A nanobody against a DUF1508 domain-containing protein

This site on a DUF1508 domain-containing protein poses a problem of mixed chemistry. Its strands and loops set aromatic and aliphatic side chains among polar and charged ones, so a binder must cover nonpolar surface while satisfying groups that otherwise bond to water. All structures and binding changes here are computed, not measured.

Target sequence: MGKFVVKPASEGMTFNLFANNGQVICRASQVYASEATCMNGVESVRKNCKSKVEDQTVADYAKLKNPKYEIFMDKNGEKYYFRLKAMNGEIIAVSQGYAGKDSCKNGIESVGKNAPDATVVKEDE

Starting nanobody: QLQLVESGGGLVQAGGSMRLSCAASRNVELMEVGWHRQAPGKQRELVAKIFAGSTDYADSVKGRFTISRDNTKNTVYLQMNSLKVEDTAVYYCAAHDPKEPEHYWGQGTQVTVSS

Predicted starting complex, target first:
Amino acid sequence: MGKFVVKPASEGMTFNLFANNGQVICRASQVYASEATCMNGVESVRKNCKSKVEDQTVADYAKLKNPKYEIFMDKNGEKYYFRLKAMNGEIIAVSQGYAGKDSCKNGIESVGKNAPDATVVKEDE
Amino acid sequence: QLQLVESGGGLVQAGGSMRLSCAASRNVELMEVGWHRQAPGKQRELVAKIFAGSTDYADSVKGRFTISRDNTKNTVYLQMNSLKVEDTAVYYCAAHDPKEPEHYWGQGTQVTVSS
């Protein structure tokens, strides 16, 4: 069972989502002003974590409605990233860079598997 | 706009230690931040990166190098221990907000390991 870790950031609160194996899968897109708004972000990830994937690295890809995951590459074309968008188009979670698209897709699948039932742990630091 | 300035490089004997610092002009705690290096005539390679509390290292430096960050100083560190002549390179700090396509790079700091 994965976990959300809610923790202080320099100007508020943020969260990370961890898989069962202890690896980070994604993080909050922003620093939230309060714990309450941070928890809304956590719940938004749970609600949207099984969304369809828009692979923007494919030529002439089909554009999808929100909520969705988007797969994209950095400007240098070196790493694949995913981001999760809520219904209103706000990015709510972002990934690290993956060397391969399959690893990036596995990361998305991991969010869908872990987020629904992930416990929430608060870090005081 | 983000500026990155590396410091701490120099000459060190094999087996020695050195800590590099990457000072950022603003907070980078939500960014993917990493150290890259480029030896003469070689391609630039990722050495270490930190993202959301997870770290990753090139196989050639595992167990010898440690990346860390101090968000109160907007600074990312690379602690380099048990240095080898093969670690001689220009070391670059890079940062990337995964929401955006832009990468930011420092100008680099020279590390020279003598036998």
């Amino acid at each position: 069972m994965g976990k959300f870790v809610v923790k202080p950031a320099s100007e508020g609160m943020t969260f990370n989502l961890f898989a069962n194996n202890g690896q980070v899968i994604c993080r909050a897109s922003q620093v939230y002003a309060s714990e309450a708004t941070c928890m809304n972000g956590v719940e938004s990830v749970r609600k949207n974590c099984k969304s369809k994937v828009e692979d923007q690295t494919v030529a002439d890809y089909a554009k999808l409605k929100n909520p969705k995951y988007e797969i994209f590459m950095d400007k240098n074309g070196e790493k694949y990233y995913f981001r999760l968008k809520a219904m209103n188009g706000e990015i709510i979670a972002v990934s690290q860079g993956y060397a391969g698209k399959d690893s990036c897709k596995n990361g998305i699948e991991s969010v869908g598997k872990n987020a629904p039932d992930a416990t929430v742990v608060k870090e005081d630091e | 706009q983000l500026q990155l300035v590396e410091s701490g490089g120099g000459l060190v004997q094999a087996g020695g230690s050195m800590r590099l610092s990457c000072a950022a002009s603003r907070n980078v705690e939500l960014m993917e931040v990493g150290w890259h290096r480029q030896a003469p005539g070689k391609q630039r390679e990722l050495v270490a990166k930190i993202f959301a509390g997870s770290t990753d290292y090139a196989d050639s430096v595992k167990g010898r190098f440690t990346i860390s960050r101090d968000n109160t100083k907007n600074t990312v560190y690379l602690q380099m221990n048990s240095l080898k002549v093969e670690d001689t390179a220009v070391y670059y700090c890079a940062a990337h907000d995964p929401k955006e396509p832009e990468h930011y790079w420092g100008q680099g700091t020279q590390v020279t390991v003598s036998s």

Numbering runs sequentially along each chain, not by an antibody scheme. Every substitution is made in the nanobody and compared with the working design, the best so far.

Leucine 30 in CDR1 rests against target Arg27, Gln30 and Val31. What does changing leucine 30 to histidine do?

Prediction: The design is expected to bind more weakly. Its placement is uncertain, but a polar ring may suit this patch less well than leucine.

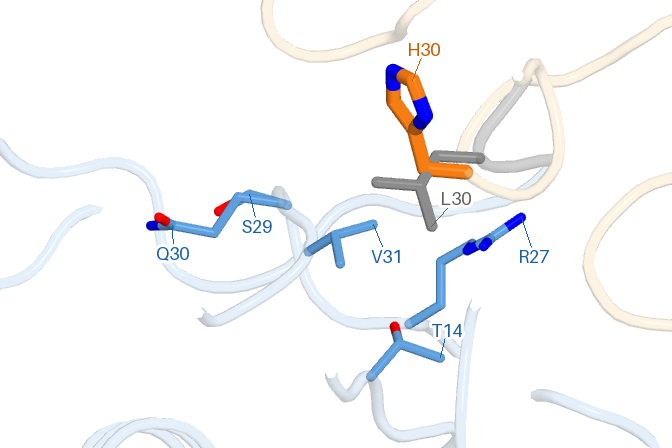
Leucine 30 to histidine near target Arg27, Gln30 and Val31, with the old side chain gray, the new orange and target residues blue. Throughout, dashed lines are the polar contacts of just the one model drawn; the description keeps to bonds found in a majority of the models.

Glutamate 29 in CDR1 touches target Ala9 and hydrogen-bonds to Ser10's side chain and backbone. How does glutamate 29 to asparagine fare?

Prediction: A large loss is predicted. No reliable pose emerges, though the shorter, neutral amide may be unable to reproduce those bonds.

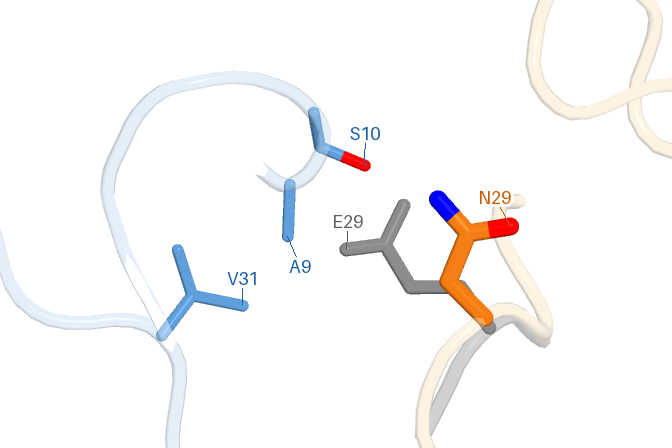
Glutamate 29 to asparagine near target Ala9 and Ser10.

At the same contact with target Ala9 and Ser10, what about glutamate 29 to isoleucine?

Prediction: Modelled binding is weaker. The geometry is unresolved, but isoleucine's side chain cannot hydrogen-bond, a likely cost here.

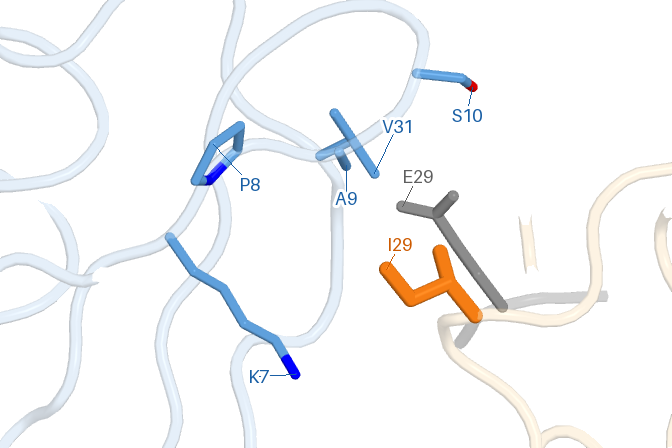
Glutamate 29 to isoleucine near target Pro8, Ala9 and Ser10.

How does glutamate 29 to aspartate compare, again facing target Ala9 and Ser10?

Prediction: This is a predicted loss, with no dependable pose. Since the charge is preserved, glutamate's reach probably matters.

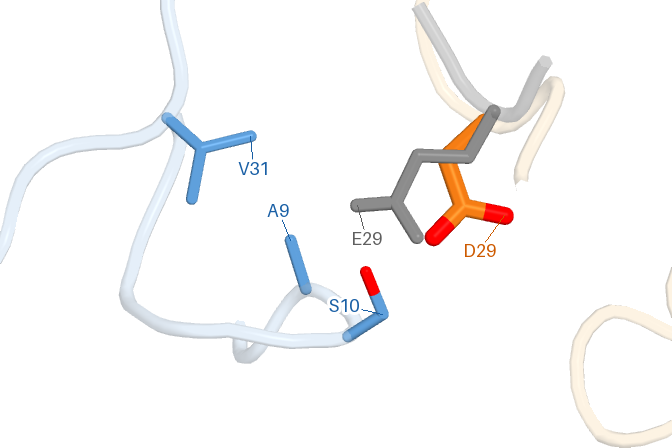
Glutamate 29 to aspartate near target Ala9 and Ser10.

Proline 101 in CDR3 lies against target Lys75, their backbones hydrogen-bonded. What follows from proline 101 to arginine?

Prediction: It is predicted to bind much more tightly and becomes the working design. Arginine hydrogen-bonds to target Gln56, forms a salt bridge with Glu70 and packs against Phe72. These partners apparently outweigh the like charge of nearby target Arg83 and lost contacts, including binder Asp97's salt bridge to target Arg27.

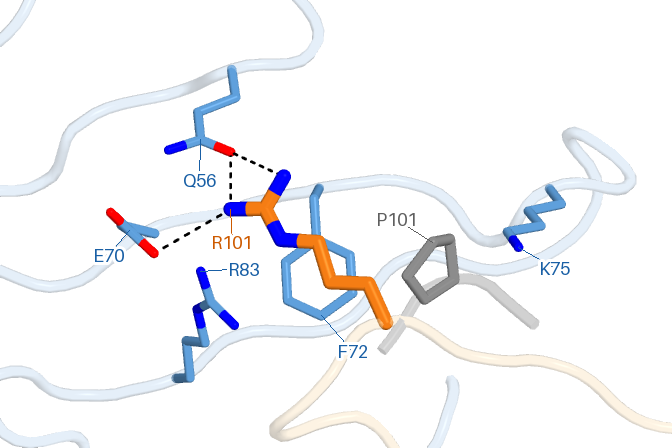
Proline 101 to arginine among target Gln56, Glu70, Phe72, Lys75 and Arg83.

Serine 54 in CDR2 sits against target Val24. What does serine 54 to glycine do?

Prediction: Weaker binding is expected. Glycine scarcely reaches Val24, and the missing side chain or added flexibility may outweigh new packing elsewhere.

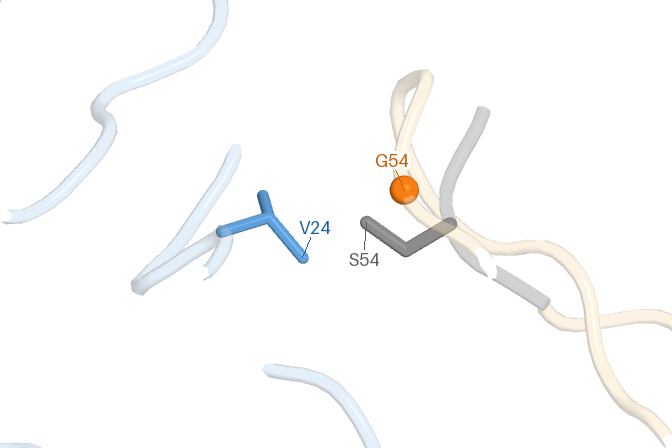
Serine 54 to glycine beside target Val24.

Back at target Ala9 and the hydrogen bonds to Ser10, how does glutamate 29 to serine fare?

Prediction: A loss is predicted. Serine makes no lasting target contact, probably because it is too short.

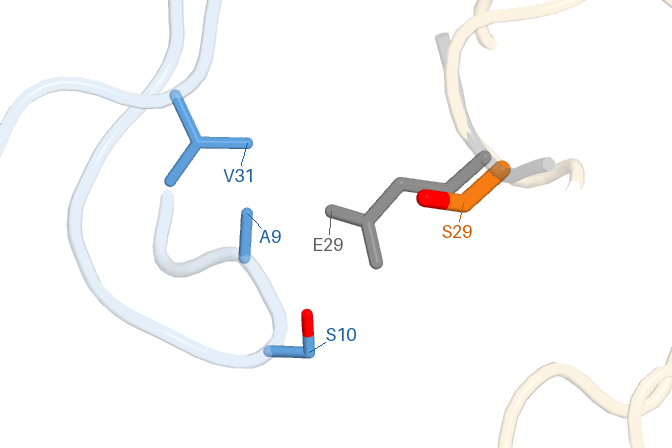
Glutamate 29 to serine near target Ala9 and Ser10.

Where the binder's serine meets target Val24, what about serine 54 to asparagine?

Prediction: This predicted gain is carried forward. Asparagine keeps the packing and hydrogen-bonds to target Gln96 and the Val24 backbone. Its amide, both donor and acceptor, seems to repay contacts lost by binder Leu30 and Phe51.

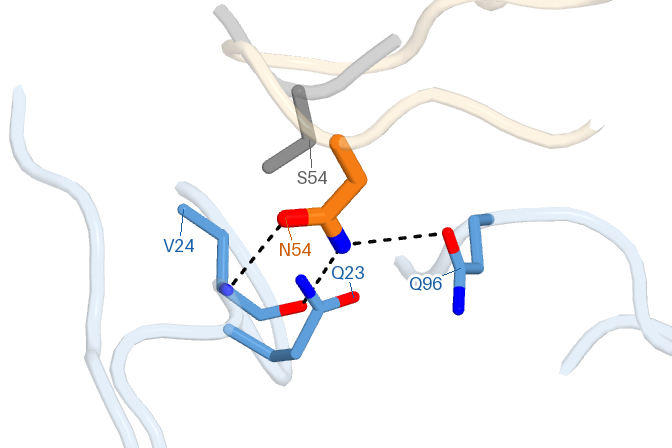
Serine 54 to asparagine near target Gln23, Val24 and Gln96.

Lysine 99 in CDR3 touches target Ser29, and its backbone hydrogen-bonds to target Arg83. What comes of lysine 99 to phenylalanine?

Prediction: The design is predicted to bind far more weakly. A rigid ring may fit poorly here, but there is no trustworthy pose to confirm this.

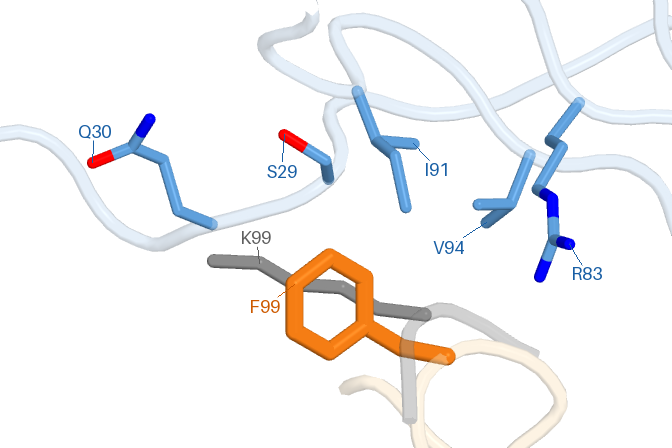
Lysine 99 to phenylalanine near target Ser29, Arg83 and Ile91.

Histidine 96 in CDR3 lies against target Asp74 and Tyr81. How does histidine 96 to aspartate compare?

Prediction: Tighter binding is predicted, and the substitution joins the working design. Aspartate forms a salt bridge with target Lys79 and both touches and hydrogen-bonds to Tyr81, which likely offsets repulsion from Asp74. Binder Pro98 also regains contact with Tyr81.

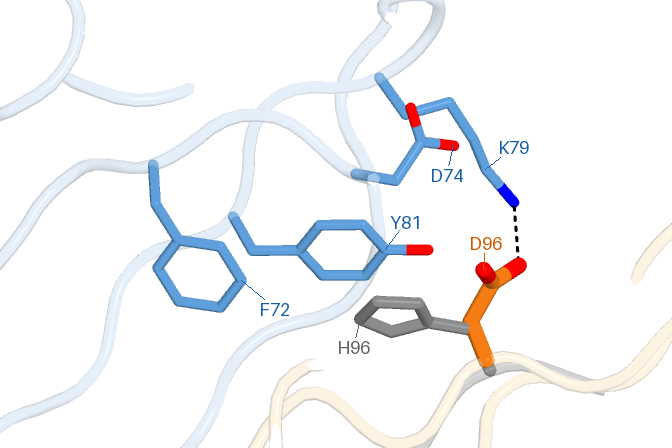
Histidine 96 to aspartate among target Asp74, Lys79 and Tyr81.

Alanine 52 in CDR2 contacts target Val24 and Arg27. What does alanine 52 to tyrosine do?

Prediction: The predicted loss is large. Tyrosine reaches target Lys7, Thr14, Asn16 and Arg27, but binder Glu29 loses hydrogen bonds to target Ser10 and Arg27. The added bulk may displace CDR1.

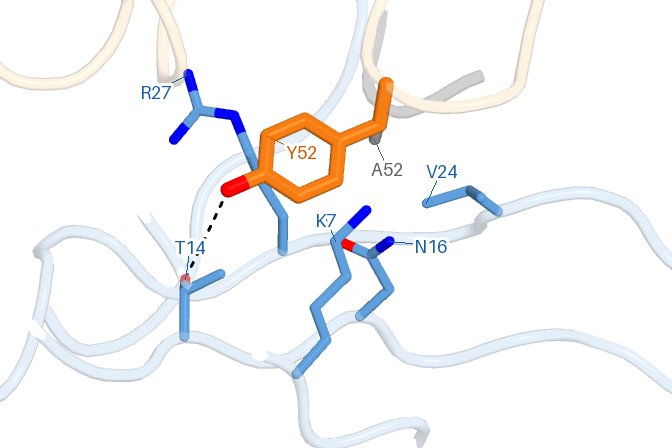
Alanine 52 to tyrosine near target Lys7, Thr14, Asn16, Val24 and Arg27.

Arginine 101 now hydrogen-bonds to target Gln56 and touches Phe72 and Arg83. What about arginine 101 to lysine?

Prediction: Computed binding is about the same, so arginine stays. Lysine keeps the Gln56 and Phe72 contacts, suggesting that either long, positive side chain serves.

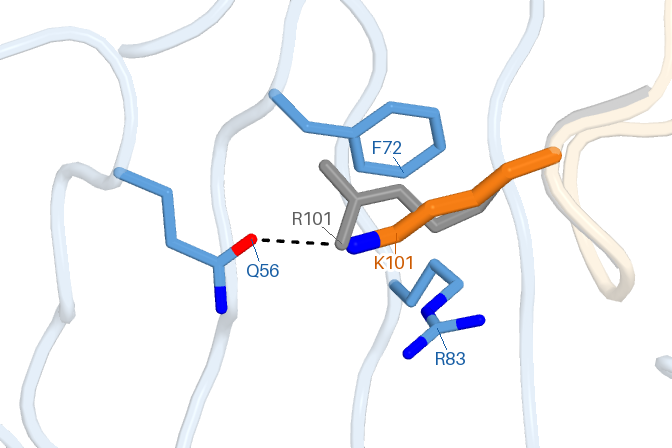
Arginine 101 to lysine near target Gln56, Phe72 and Arg83.

Glutamate 32 in CDR1 pairs with target Lys79 and hydrogen-bonds to Tyr81 and the Gly97 backbone. How does glutamate 32 to aspartate fare?

Prediction: Little change is predicted, and glutamate remains. Aspartate touches Tyr81 but keeps only the Gly97 bond, so the other two bonds may be dispensable.

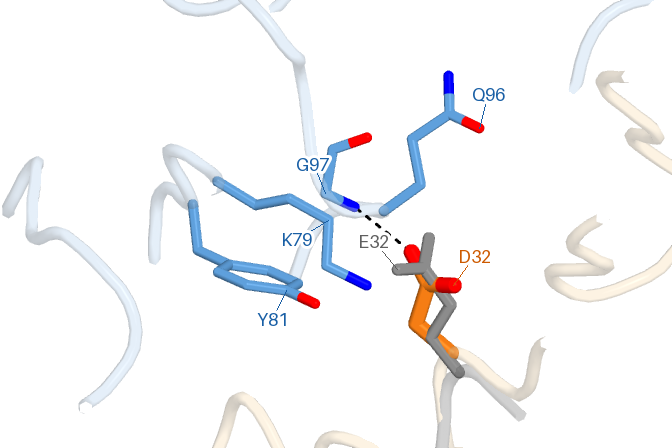
Glutamate 32 to aspartate near target Lys79, Tyr81 and Gly97.

Leucine 30 still covers target Arg27, Gln30 and Val31. What follows from leucine 30 to asparagine?

Prediction: It is predicted to bind more weakly. A hydrogen bond to the target's Ser29 backbone replaces the packing. As with histidine, polarity seems a poor trade for nonpolar contact.

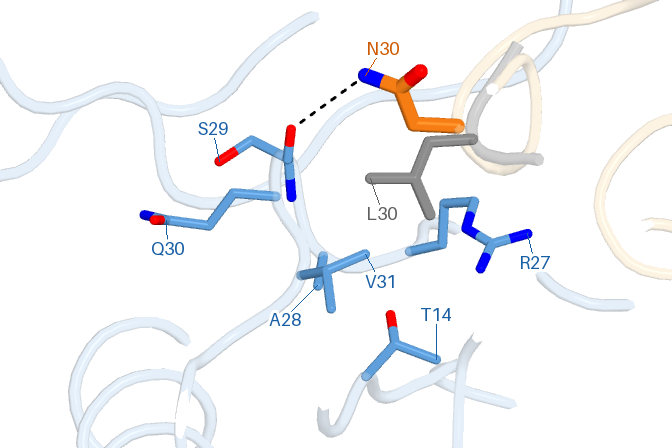
Leucine 30 to asparagine near target Arg27, Ser29, Gln30 and Val31.

Proline 98 in CDR3 nestles against target Tyr81 and Val94. What does proline 98 to glycine do?

Prediction: The result is a predicted loss. Glycine only grazes these residues, and contacts rearrange elsewhere. Proline probably supplies both nonpolar surface and loop stiffness.

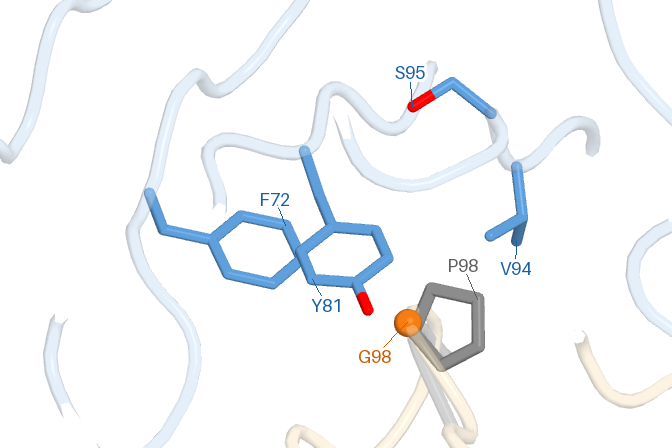
Proline 98 to glycine near target Phe72, Tyr81 and Val94.

Aspartate 96 engages target Lys79 and Tyr81 while lying near Asp74. How does aspartate 96 to glycine compare?

Prediction: Modelled binding weakens. Glycine holds no persistent target contact, and relief from Asp74's charge apparently cannot repay the lost bonds.

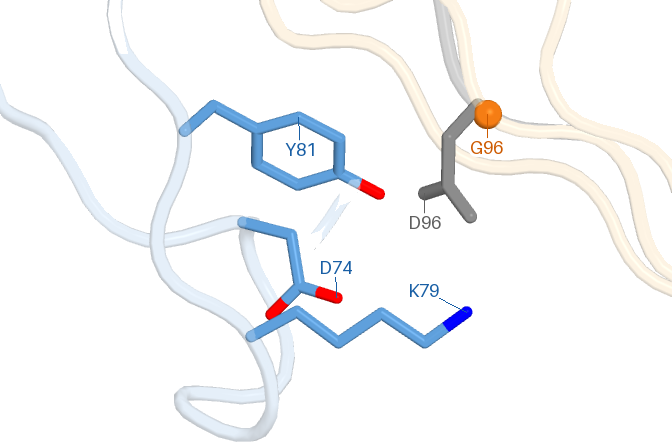
Aspartate 96 to glycine near target Asp74, Lys79 and Tyr81.

Glutamate 102 in CDR3 now only brushes target Lys75. What about glutamate 102 to glutamine?

Prediction: Expected binding is essentially unchanged, and glutamate is kept. Glutamine finds no steady partner, so this position seems to contribute little.

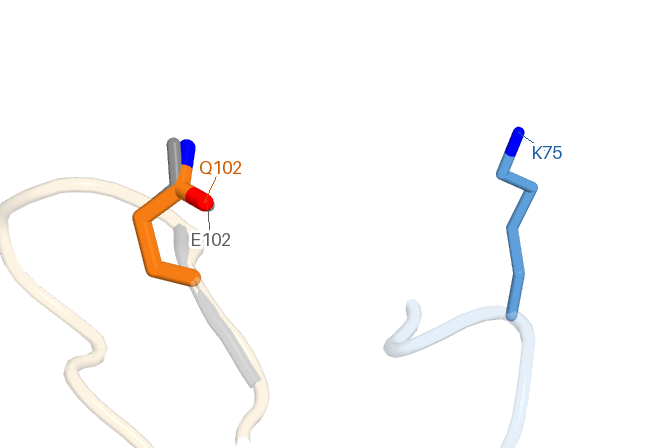
Glutamate 102 to glutamine near target Lys75.

Lysine 99 lies along target Ser29 and Ile91, its backbone bonded to Arg83. What comes of lysine 99 to leucine?

Prediction: Far weaker binding is predicted. Leucine packs against target Ser29, Ile91 and Val94, so local packing does not readily explain the result. The Arg83 bond disappears and binder Glu29, Glu32 and Ala52 each lose a contact, perhaps reflecting a wider shift.

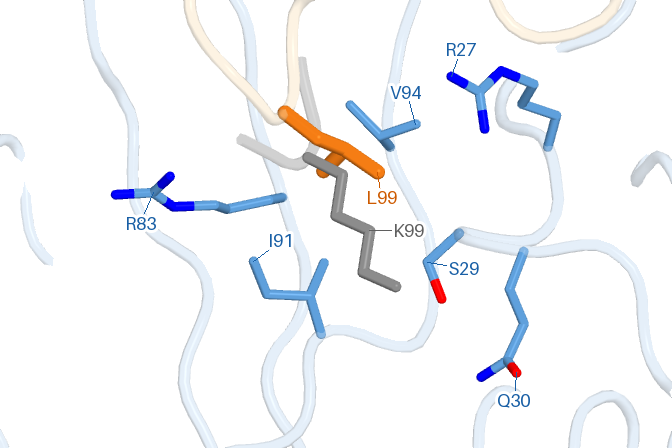
Lysine 99 to leucine near target Ser29, Arg83, Ile91 and Val94.

The best design overall combines proline 101 to arginine, serine 54 to asparagine and histidine 96 to aspartate. It is predicted to bind much more tightly than the start, with a confidently modelled interface.

Its sequence: QLQLVESGGGLVQAGGSMRLSCAASRNVELMEVGWHRQAPGKQRELVAKIFAGNTDYADSVKGRFTISRDNTKNTVYLQMNSLKVEDTAVYYCAADDPKEREHYWGQGTQVTVSS

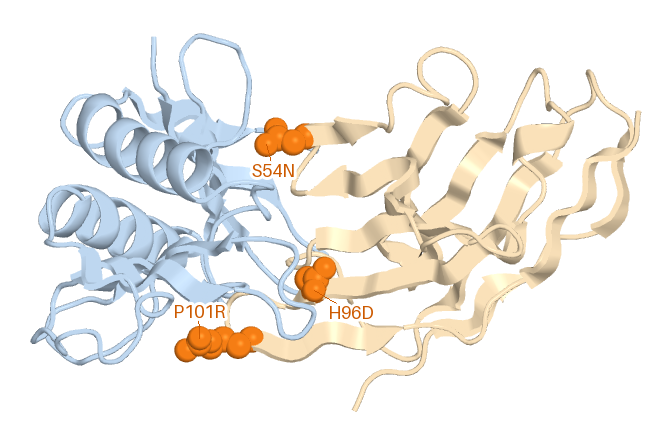
The whole complex, with the target pale blue, the binder pale orange and side chains that differ from the start as orange spheres.

For this target, the predictions favor an interface shared across all three loops. In CDR3, they favor arginine or lysine at 101 to reach target Gln56 and Phe72, aspartate at 96 for Lys79 and Tyr81, proline at 98 against Tyr81 and Val94, and lysine at 99. In CDR1, they favor glutamate's length and charge at 29 for target Ser10, nonpolar leucine at 30, and either acid at 32. In CDR2, they favor a small alanine at 52 and an amide at 54 that bonds to target Val24 and Gln96.

They argue against shorter side chains at binder position 29, polar ones at 30, a bulky ring at 52, hydrophobic replacements at 99, and glycine at 54, 96 or 98.